Target, an SRPBCC domain-containing protein from Phenylobacterium sp.: MEHRIGVQAPARVVWEVLADLDSWSQWNPLYTKAQGKLAIGGALVLTLQLPDESPETIRPVVTDWTPDSLLHWKLTLAGGLVRSVRYLEIDELAEASCIFANGEIMGGLLGRYVAKRMGRKMYRGFAAMGEALKVRAEARWRAEGGNPTSAS

Starting nanobody binder (VHH, numbered sequentially): QLQLVESGGGLVQPGGSLRLSCEASGFTFSDNVMGWYRQAPGKQRELVAFIRTDGRPSYADSVKGRFTISRDNAKNTVYLQMNSLRPEDTAIYYCATSKVSEIRYANIRLYWGKGTPVTVSS

A model of the two together, with the target as the first chain:
């Protein structure tokens, strides 16, 4: 499952919004609270808000991160019955133009049941996060002097 | 009321065999996935084997080729045939189910039996 969206800002600016986990509660409709640091092998504590669901706390482990480029984590649930890989990626197309791609690969013994039951809600959540990230990153870029009417 | 009752545990020598049984009641057995977990002293409970509603099994790597899970929907019973037992298989073995209708992203509830102890002593 993956959502992709165009962001009219440099990859650095998109990354600065994404990497500031403490500010996720201000803009991120999918992860309404985030605690932890971007460290390979480090755990995060996230409050997940899928559409039409009660909030859930998840404790993923960061597996990879590269400034201006990507953040990946893995999640293990239900005693190992569900495993997933979450990826948040920035693909810079030109100065001040990026694609933000965010998705999840569901695995483990029950992964297909989770994907079947929750996949549409998960996609809607990814789309909401992508749109909110776009709005915040473009606003930050304009505040730094980036001019959307001059960059076209 | 949902109940899972394990039996068939015991003391066995390395290389020996045991067959565990779990009788289920209080839910529609044939509509639910069934599994076996184990917990050694001082360790986290871990998945051993899982069997789908259509009878297809899955196994942890540590037991693959040695253990066989099966189900008999007419008797509401799931089995675990354990062959070529090793000292590291020593644990309390738990029957478990996760109701497919209750599966959510992170909120996956597991229902447990009381457990049956298995000791593999050299």
């Amino acid at each position: 499952m993956e959502h992709r969206i165009g962001v009219q800002a440099p990859a650095r600016v998109v990354w600065e919004v994404l990497a500031d986990l403490d500010s996720w509660s201000q803009w991120n409709p999918l992860y309404t609270k985030a605690q932890g640091k971007l460290a390979i092998g480090g755990a995060l504590v996230l409050t997940l808000q899928l559409p039409d669901e009660s909030p859930e706390t998840i404790r993923p482990v960061v597996t990879d991160w590269t400034p201006d480029s990507l953040l990946h984590w893995k999640l293990t649930l239900a005693g190992g019955l569900v495993r997933s890989v979450r990826y948040l990626e920035i693909d810079e197309l030109a100065e001040a133009s990026c694609i933000f791609a965010n998705g999840e690969i569901m695995g483990g013994l029950l992964g297909r049941y989770v994907a079947k039951r929750m996949g549409r809600k998960m996609y809607r959540g990814f789309a909401a996060m992508g749109e909110a990230l776009k709005v915040r990153a473009e606003a930050r870029w304009r505040a730094e002097g980036g001019n959307p009417t001059s960059a076209s | 009321q949902l109940q899972l009752v394990e039996s068939g545990g015991g003391l066995v020598q390395p290389g020996g065999s045991l067959r565990l049984s779990c009788e289920a009641s209080g839910f529609t057995f044939s509509d639910n996935v069934m599994g076996w977990y184990r917990q050694a002293p001082g360790k986290q409970r871990e998945l051993v084997a899982f069997i789908r509603t259509d009878g297809r099994p899955s196994y942890a790597d540590s037991v693959k080729g040695r253990f066989t899970i099966s189900r008999d929907n007419a008797k509401n019973t799931v089995y675990l045939q354990m062959n070529s037992l090793r000292p590291e298989d020593t644990a309390i073995y738990y029957c478990a189910t996760s109701k497919v209708s209750e599966i959510r992203y992170a909120n996956i509830r597991l229902y447990w039996g009381k457990g049956t102890p298995v000791t593999v002593s050299s």

Every structure and outcome here is predicted, and none is measured.

Problem: Is valine in place of the binder's Ile103, with phenylalanine in place of Tyr105, an upgrade?

Solution: No, a predicted downgrade. In the starting CDR3, Ile103 lies against the target's Leu110, Tyr113 and Val114, while Tyr105 sits in a largely hydrophobic pocket and hydrogen-bonds to target Glu104. Valine is shorter and phenylalanine lacks the hydroxyl for that bond. Either loss could matter, but the mutant cannot be placed reliably on the target.

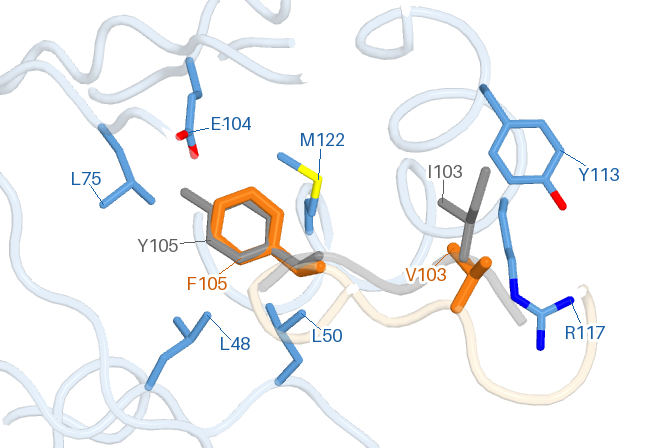
Valine at 103 and phenylalanine at 105 near target Leu48, Glu104 and Tyr113, with old side chains gray, new ones orange and target residues blue. Each close-up shows one of several predicted models, with close polar atoms joined by dashes; some don't hold up in repeat predictions, and the text doesn't count them.

Problem: Could leucine in place of Phe50 cost the binder some of its grip on the target?

Solution: Yes, the predicted grip loosens. Phe50, in CDR2, rests on the target's Leu81 and Leu109. Leucine may cover this greasy patch less well than a ring does, though there is no dependable model of the mutant complex to show it.

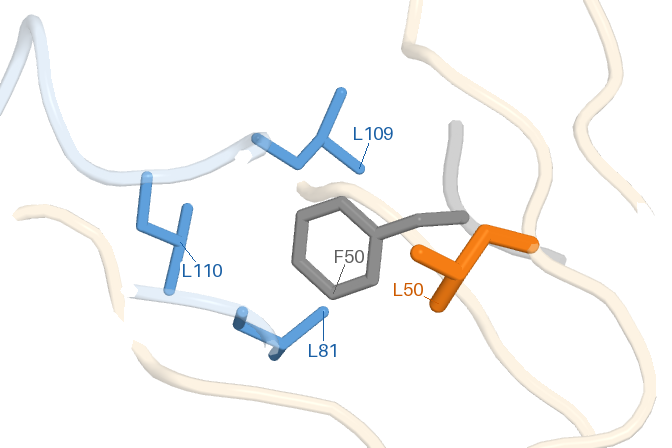
Leucine at 50 near target Leu81, Leu109 and Leu110.

Problem: With valine in place of Arg52 and glycine in place of Ala106, how well does this binder bind?

Solution: Far better than before, by prediction, and both substitutions are carried forward. In CDR2, Arg52 holds a positive charge near the target's Arg112; valine removes that likely repulsion and meets target Leu109 and Tyr113. In CDR3, glycine gives up alanine's contact and backbone hydrogen bond with target Glu56. The charge relief is the easier gain to explain, but neither substitution is tested alone.

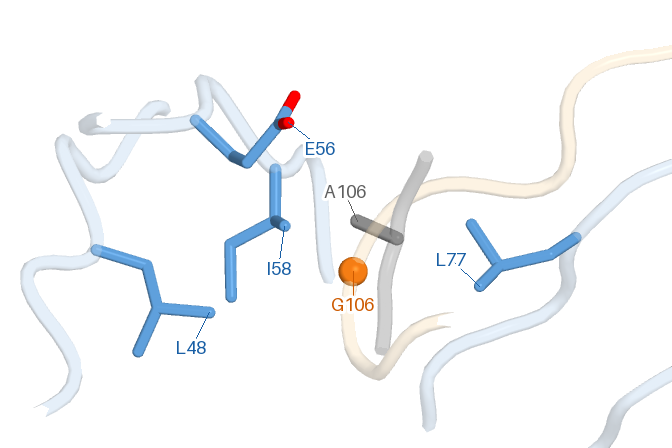
Glycine at 106 near target Leu48, Glu56, Ile58 and Leu77.

Problem: Leucine in place of Ile103 and aspartate in place of the binder's Leu110: keep or toss?

Solution: Toss; predicted binding worsens sharply. Ile103 touches the target's Leu110 and Tyr113, and the binder's own Leu110 grazes target Ala78. Altered branching or a charge beside a nonpolar surface could be responsible, but the mutant's position is too uncertain to tell.

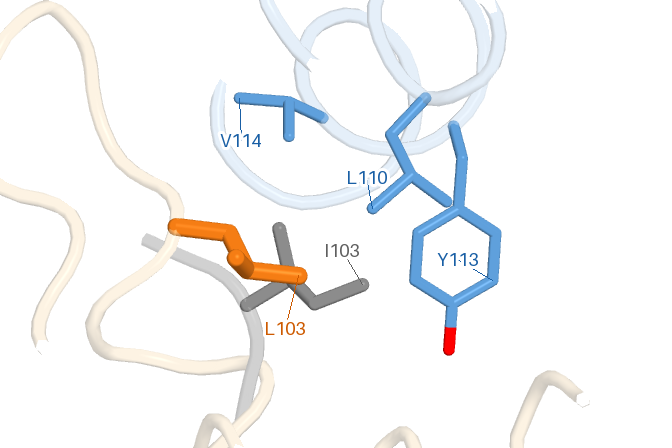
Leucine at 103 near target Leu110, Tyr113 and Val114.

Problem: Is tyrosine in place of Asp54, with tryptophan in place of Ile103, an upgrade?

Solution: No, it is computed to be a downgrade. Asp54, in CDR2, forms a salt bridge with the target's Arg112, whereas tyrosine finds no lasting partner. Tryptophan reaches further along the target helix, to Val114 and Arg117, but the binder's Tyr37, Leu47 and Val52 lose contacts. The missing bridge, the added bulk or both may be the cause.

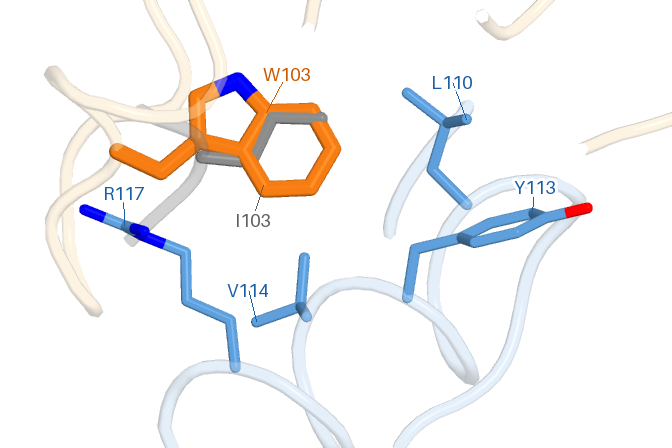
Tryptophan at 103 near target Leu110, Tyr113, Val114 and Arg117.

Problem: Could tyrosine in place of Asn32 and serine in place of Asn107 cost the binder some grip?

Solution: No, the modelled grip tightens, and this becomes the best design so far. In CDR3, Asn107 only leans on the target's Glu56, while serine hydrogen-bonds to it through both backbone and side chain. The binder's Gly106 adds a backbone bond to the same residue. This network plausibly explains the gain, although position 32 in CDR1, with no steady target contact either way, could help indirectly.

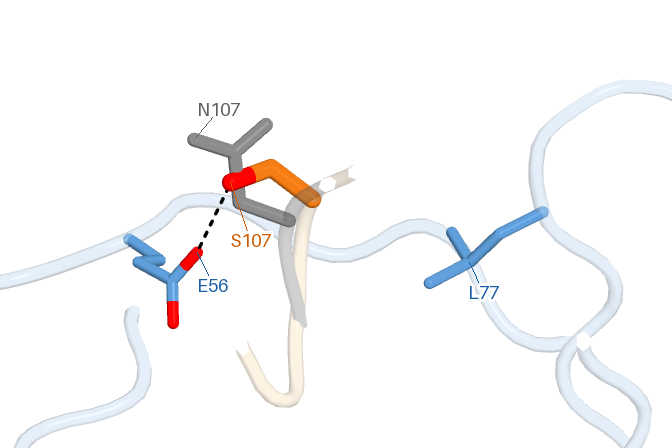
Serine at 107 near target Glu56 and Leu77.

Problem: With glycine in place of Ser101 and leucine in place of Ile103, how well does the binder bind?

Solution: It is expected to bind far less well. Both new CDR3 residues make backbone hydrogen bonds to the target's Arg117, and leucine contacts target Tyr113, but the binder's Gly106 loses its bond to target Glu56. A flexible glycine and a differently branched neighbour may unsettle the loop.

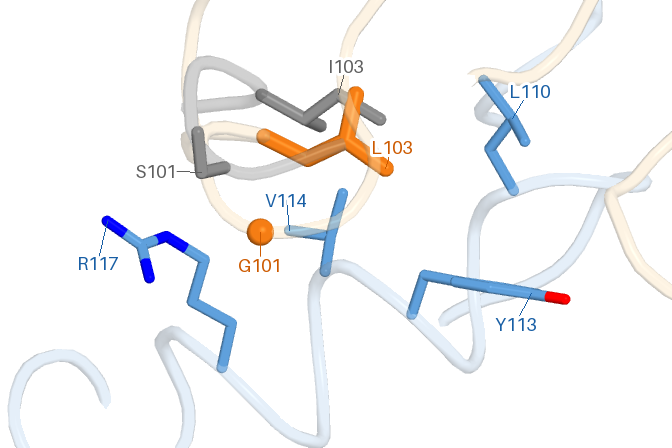
Glycine at 101 and leucine at 103 near target Tyr113, Val114 and Arg117.

Problem: Leucine in place of Val100: keep or toss, binding-wise?

Solution: Keep; predicted binding improves, and leucine joins the best design so far. Either side chain at this CDR3 position lies against the target's Tyr113. The partner is unchanged, so the longer leucine may simply fit the ring more snugly.

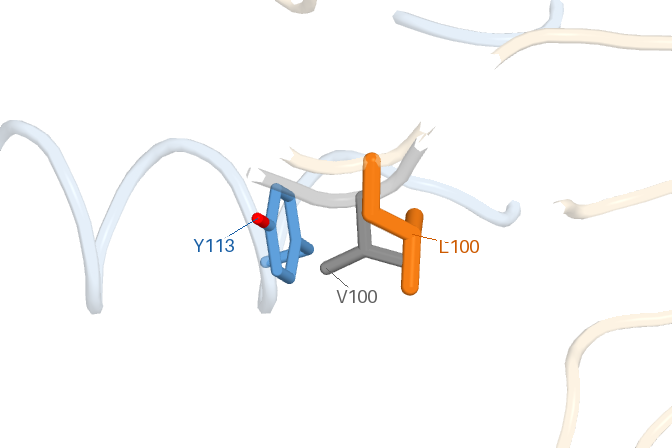
Leucine at 100 beside target Tyr113.

Problem: Is phenylalanine in place of Val52 an upgrade?

Solution: No, the prediction is a downgrade. Valine sits on the target's Leu109, whereas the ring meets target Leu110 and Tyr113, and the binder's Val33 loses its own contact with that Leu110. Together with the earlier replacement of arginine, this suggests that the site suits a compact, uncharged side chain.

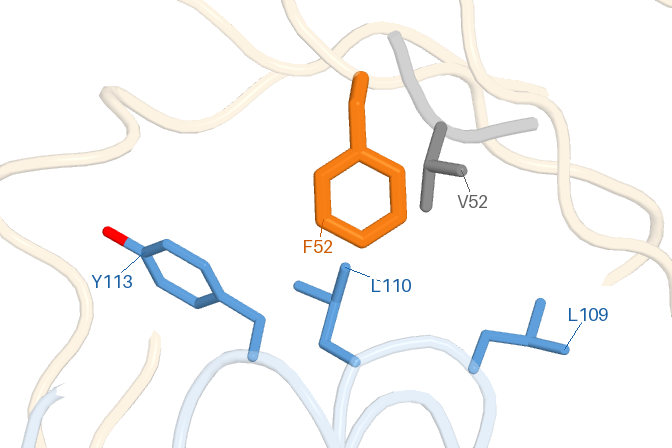
Phenylalanine at 52 near target Leu109, Leu110 and Tyr113.

Problem: Could tyrosine in place of Ile108 cost the binder some of its grip?

Solution: Yes, the computed grip loosens greatly. Both versions of this CDR3 residue touch the target's Leu77, Ala78 and Val82. With tyrosine, however, the binder's Tyr37 no longer presses on Ala78, and its Arg104 loses a hydrogen bond to target Ser54. A large, polar-tipped ring probably fits this nonpolar patch awkwardly.

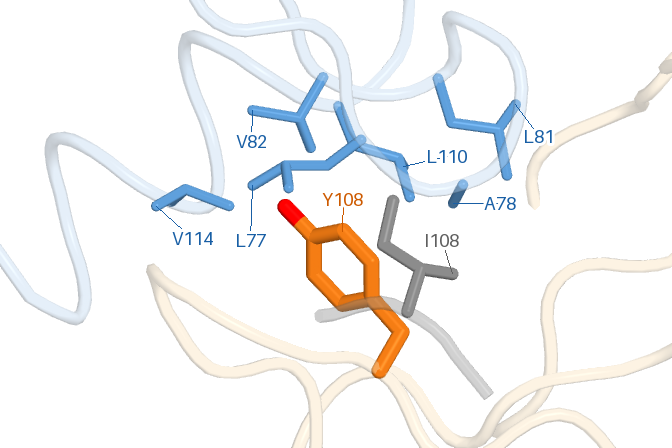
Tyrosine at 108 near target Leu77, Ala78 and Val82.

Problem: With isoleucine in place of Tyr105, how well does the binder bind?

Solution: Much less well, the prediction says. Tyr105 nestles among the target's Leu48, Leu50, Leu75 and Met122 and hydrogen-bonds to its Glu104. Isoleucine touches target Leu48, Met118 and Met122 and gains a backbone bond to Glu56, but misses Leu50, Leu75 and Glu104. The pocket appears to need tyrosine's reach and polar tip.

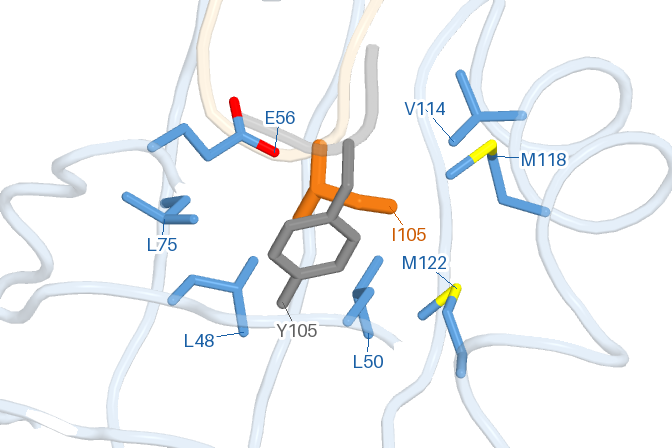
Isoleucine at 105 near target Leu48, Leu50, Leu75, Met118 and Met122.

Problem: Valine in place of Ser98 and alanine in place of Ser101: keep or toss?

Solution: Either. Predicted binding is about the same, so the best design so far stays as it is. Valine gives CDR3 a new contact with the target's Leu110, for no net benefit. Alanine preserves the hydrogen bond to target Arg117, which comes from the backbone and needs no serine hydroxyl.

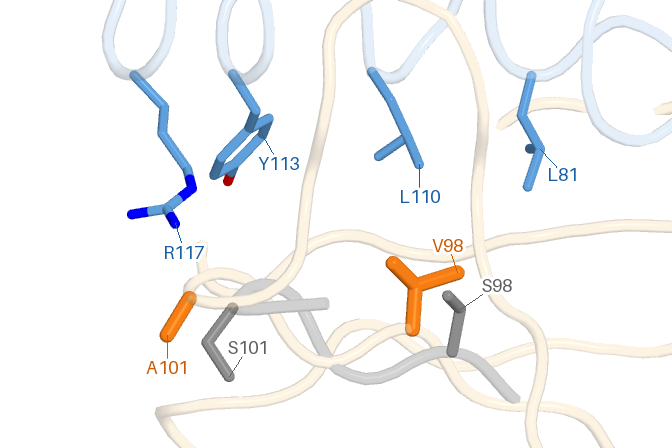
Valine at 98 and alanine at 101 near target Leu110, Tyr113 and Arg117.

Problem: Is tyrosine in place of Ser101 an upgrade?

Solution: No, a large predicted downgrade. The backbone bond to the target's Arg117 survives, so the contacts do not explain the result. Since alanine is tolerated in the previous mutant, bulk is a possible cause.

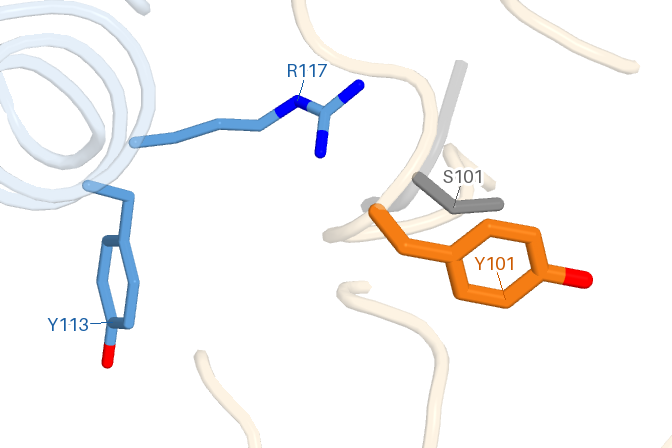
Tyrosine at 101 near target Tyr113 and Arg117.

Problem: Could lysine in place of Arg56 and glycine in place of Tyr105 cost the binder some grip?

Solution: Yes, the predicted grip loosens severely, and no trustworthy bound structure emerges. Arg56, in CDR2, lies along the target's Leu109 and hydrogen-bonds to its backbone, which lysine may not reproduce. Glycine leaves no side chain to fill the tyrosine pocket. That probably matters, given how isoleucine fares there.

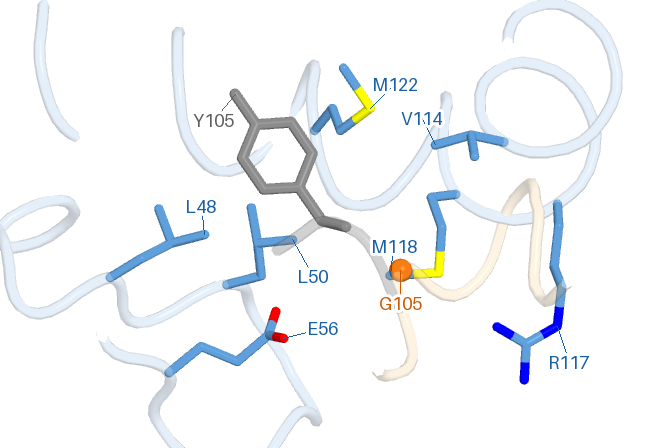
Glycine at 105, laid onto the earlier design's pose, near target Leu48, Leu50 and Met122.

Problem: With isoleucine in place of Leu100 and tyrosine in place of Arg104, how well does the binder bind?

Solution: Far less well, as modelled. Isoleucine still touches the target's Tyr113. Arg104, in CDR3, forms salt bridges with target Glu53 and Glu56 and hydrogen bonds with Ser54, all of which tyrosine trades for contact with target Met118. Losing the positive charge at this acidic patch is the likelier cause.

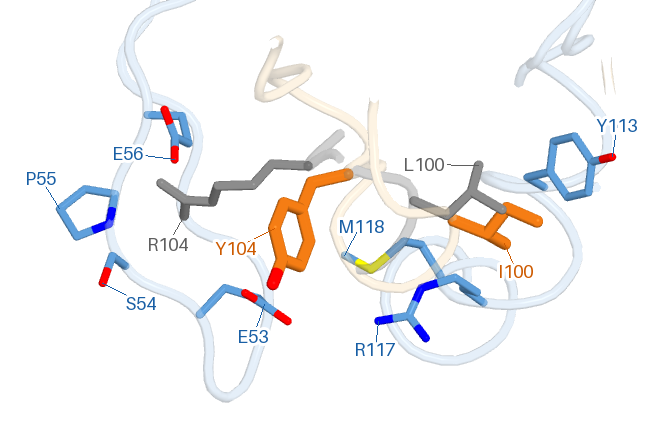
Isoleucine at 100 and tyrosine at 104 near target Glu53, Glu56, Tyr113 and Met118.

Problem: Glutamine in place of Arg56 and asparagine in place of Gly106: keep or toss?

Solution: Toss; computed binding worsens greatly. Glutamine loses arginine's hold on the target's Leu109. Asparagine meets target Leu48 and hydrogen-bonds to Glu56, but the binder's Arg104 loses its bonds to target Ser54. A side chain at 106 may shift the loop, though the two effects cannot be separated.

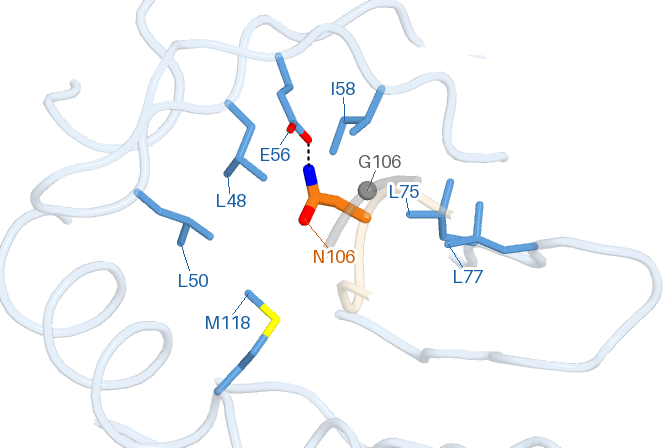
Asparagine at 106 near target Leu48, Glu56 and Ile58.

Problem: Is glutamine in place of Arg104, with leucine in place of Ile108, an upgrade?

Solution: No, a steep downgrade is predicted. Neutral glutamine cannot form salt bridges and only brushes the target's Glu53 and Glu56. Leucine keeps target Ala78 but exchanges Leu77 and Val82 for the target's Leu81 and Leu110. Both changes may contribute.

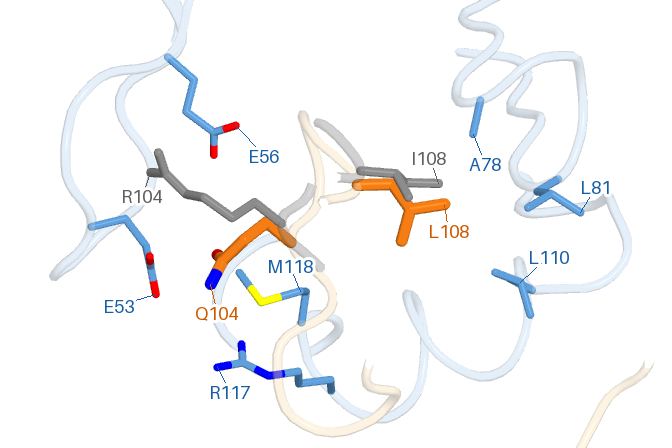
Glutamine at 104 and leucine at 108 near target Glu53, Glu56, Ala78 and Leu81.

Problem: Could threonine in place of both Ser58 and Glu102 cost the binder some grip?

Solution: Yes, the grip is expected to be far looser. Ser58, in CDR2, touches the target's Leu109, where an extra methyl group might crowd. Glu102 has no consistent target contact but might support the shape of CDR3. With no reliable model of the mutant complex, the cause stays open.

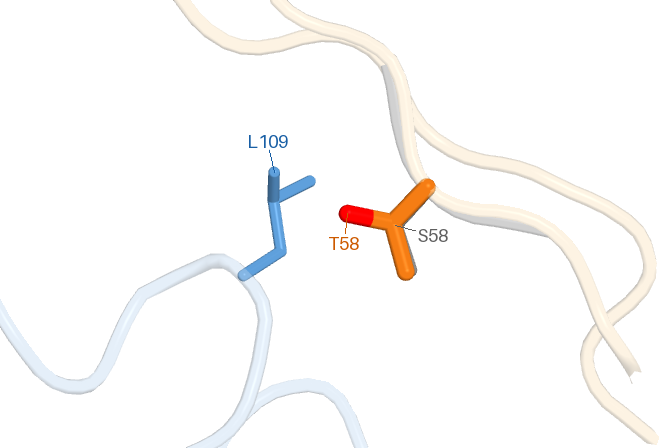
Threonine at 58, laid onto the earlier design's pose, beside target Leu109.

The best design overall has tyrosine in place of Asn32, valine in place of Arg52, leucine in place of Val100, glycine in place of Ala106 and serine in place of Asn107. Its interface is modelled with confidence, and it is predicted to bind far better than the start.

Final sequence: QLQLVESGGGLVQPGGSLRLSCEASGFTFSDYVMGWYRQAPGKQRELVAFIVTDGRPSYADSVKGRFTISRDNAKNTVYLQMNSLRPEDTAIYYCATSKLSEIRYGSIRLYWGKGTPVTVSS

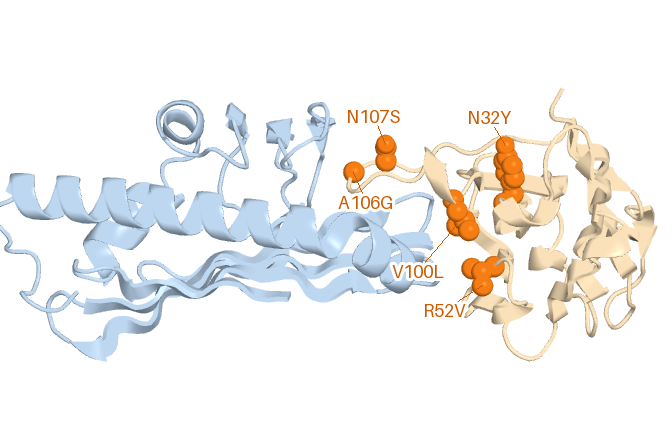
The whole final complex, with the target pale blue, the binder pale orange and side chains that differ from the start as orange spheres.

The predictions favor a binder whose CDR3 carries most of the interface. Tyr105 fills a hydrophobic pocket and bonds to target Glu104, Arg104 pairs with target Glu53 and Glu56, and Ile108 fits the nonpolar patch around target Ala78. They also favor leucine at 100 against target Tyr113, isoleucine retained at 103, and small residues where the backbone does the bonding: serine or alanine at 101, glycine at 106 and serine at 107.

In CDR2, they favor Phe50 against target Leu81, with compact Val52 joining Arg56 and Ser58 around target Leu109. Several of these preferences rest on paired substitutions and are less certain. The predictions argue against large rings at 52, 101 and 108, smaller side chains at 50 and 105, and loss of the positive charge at 104.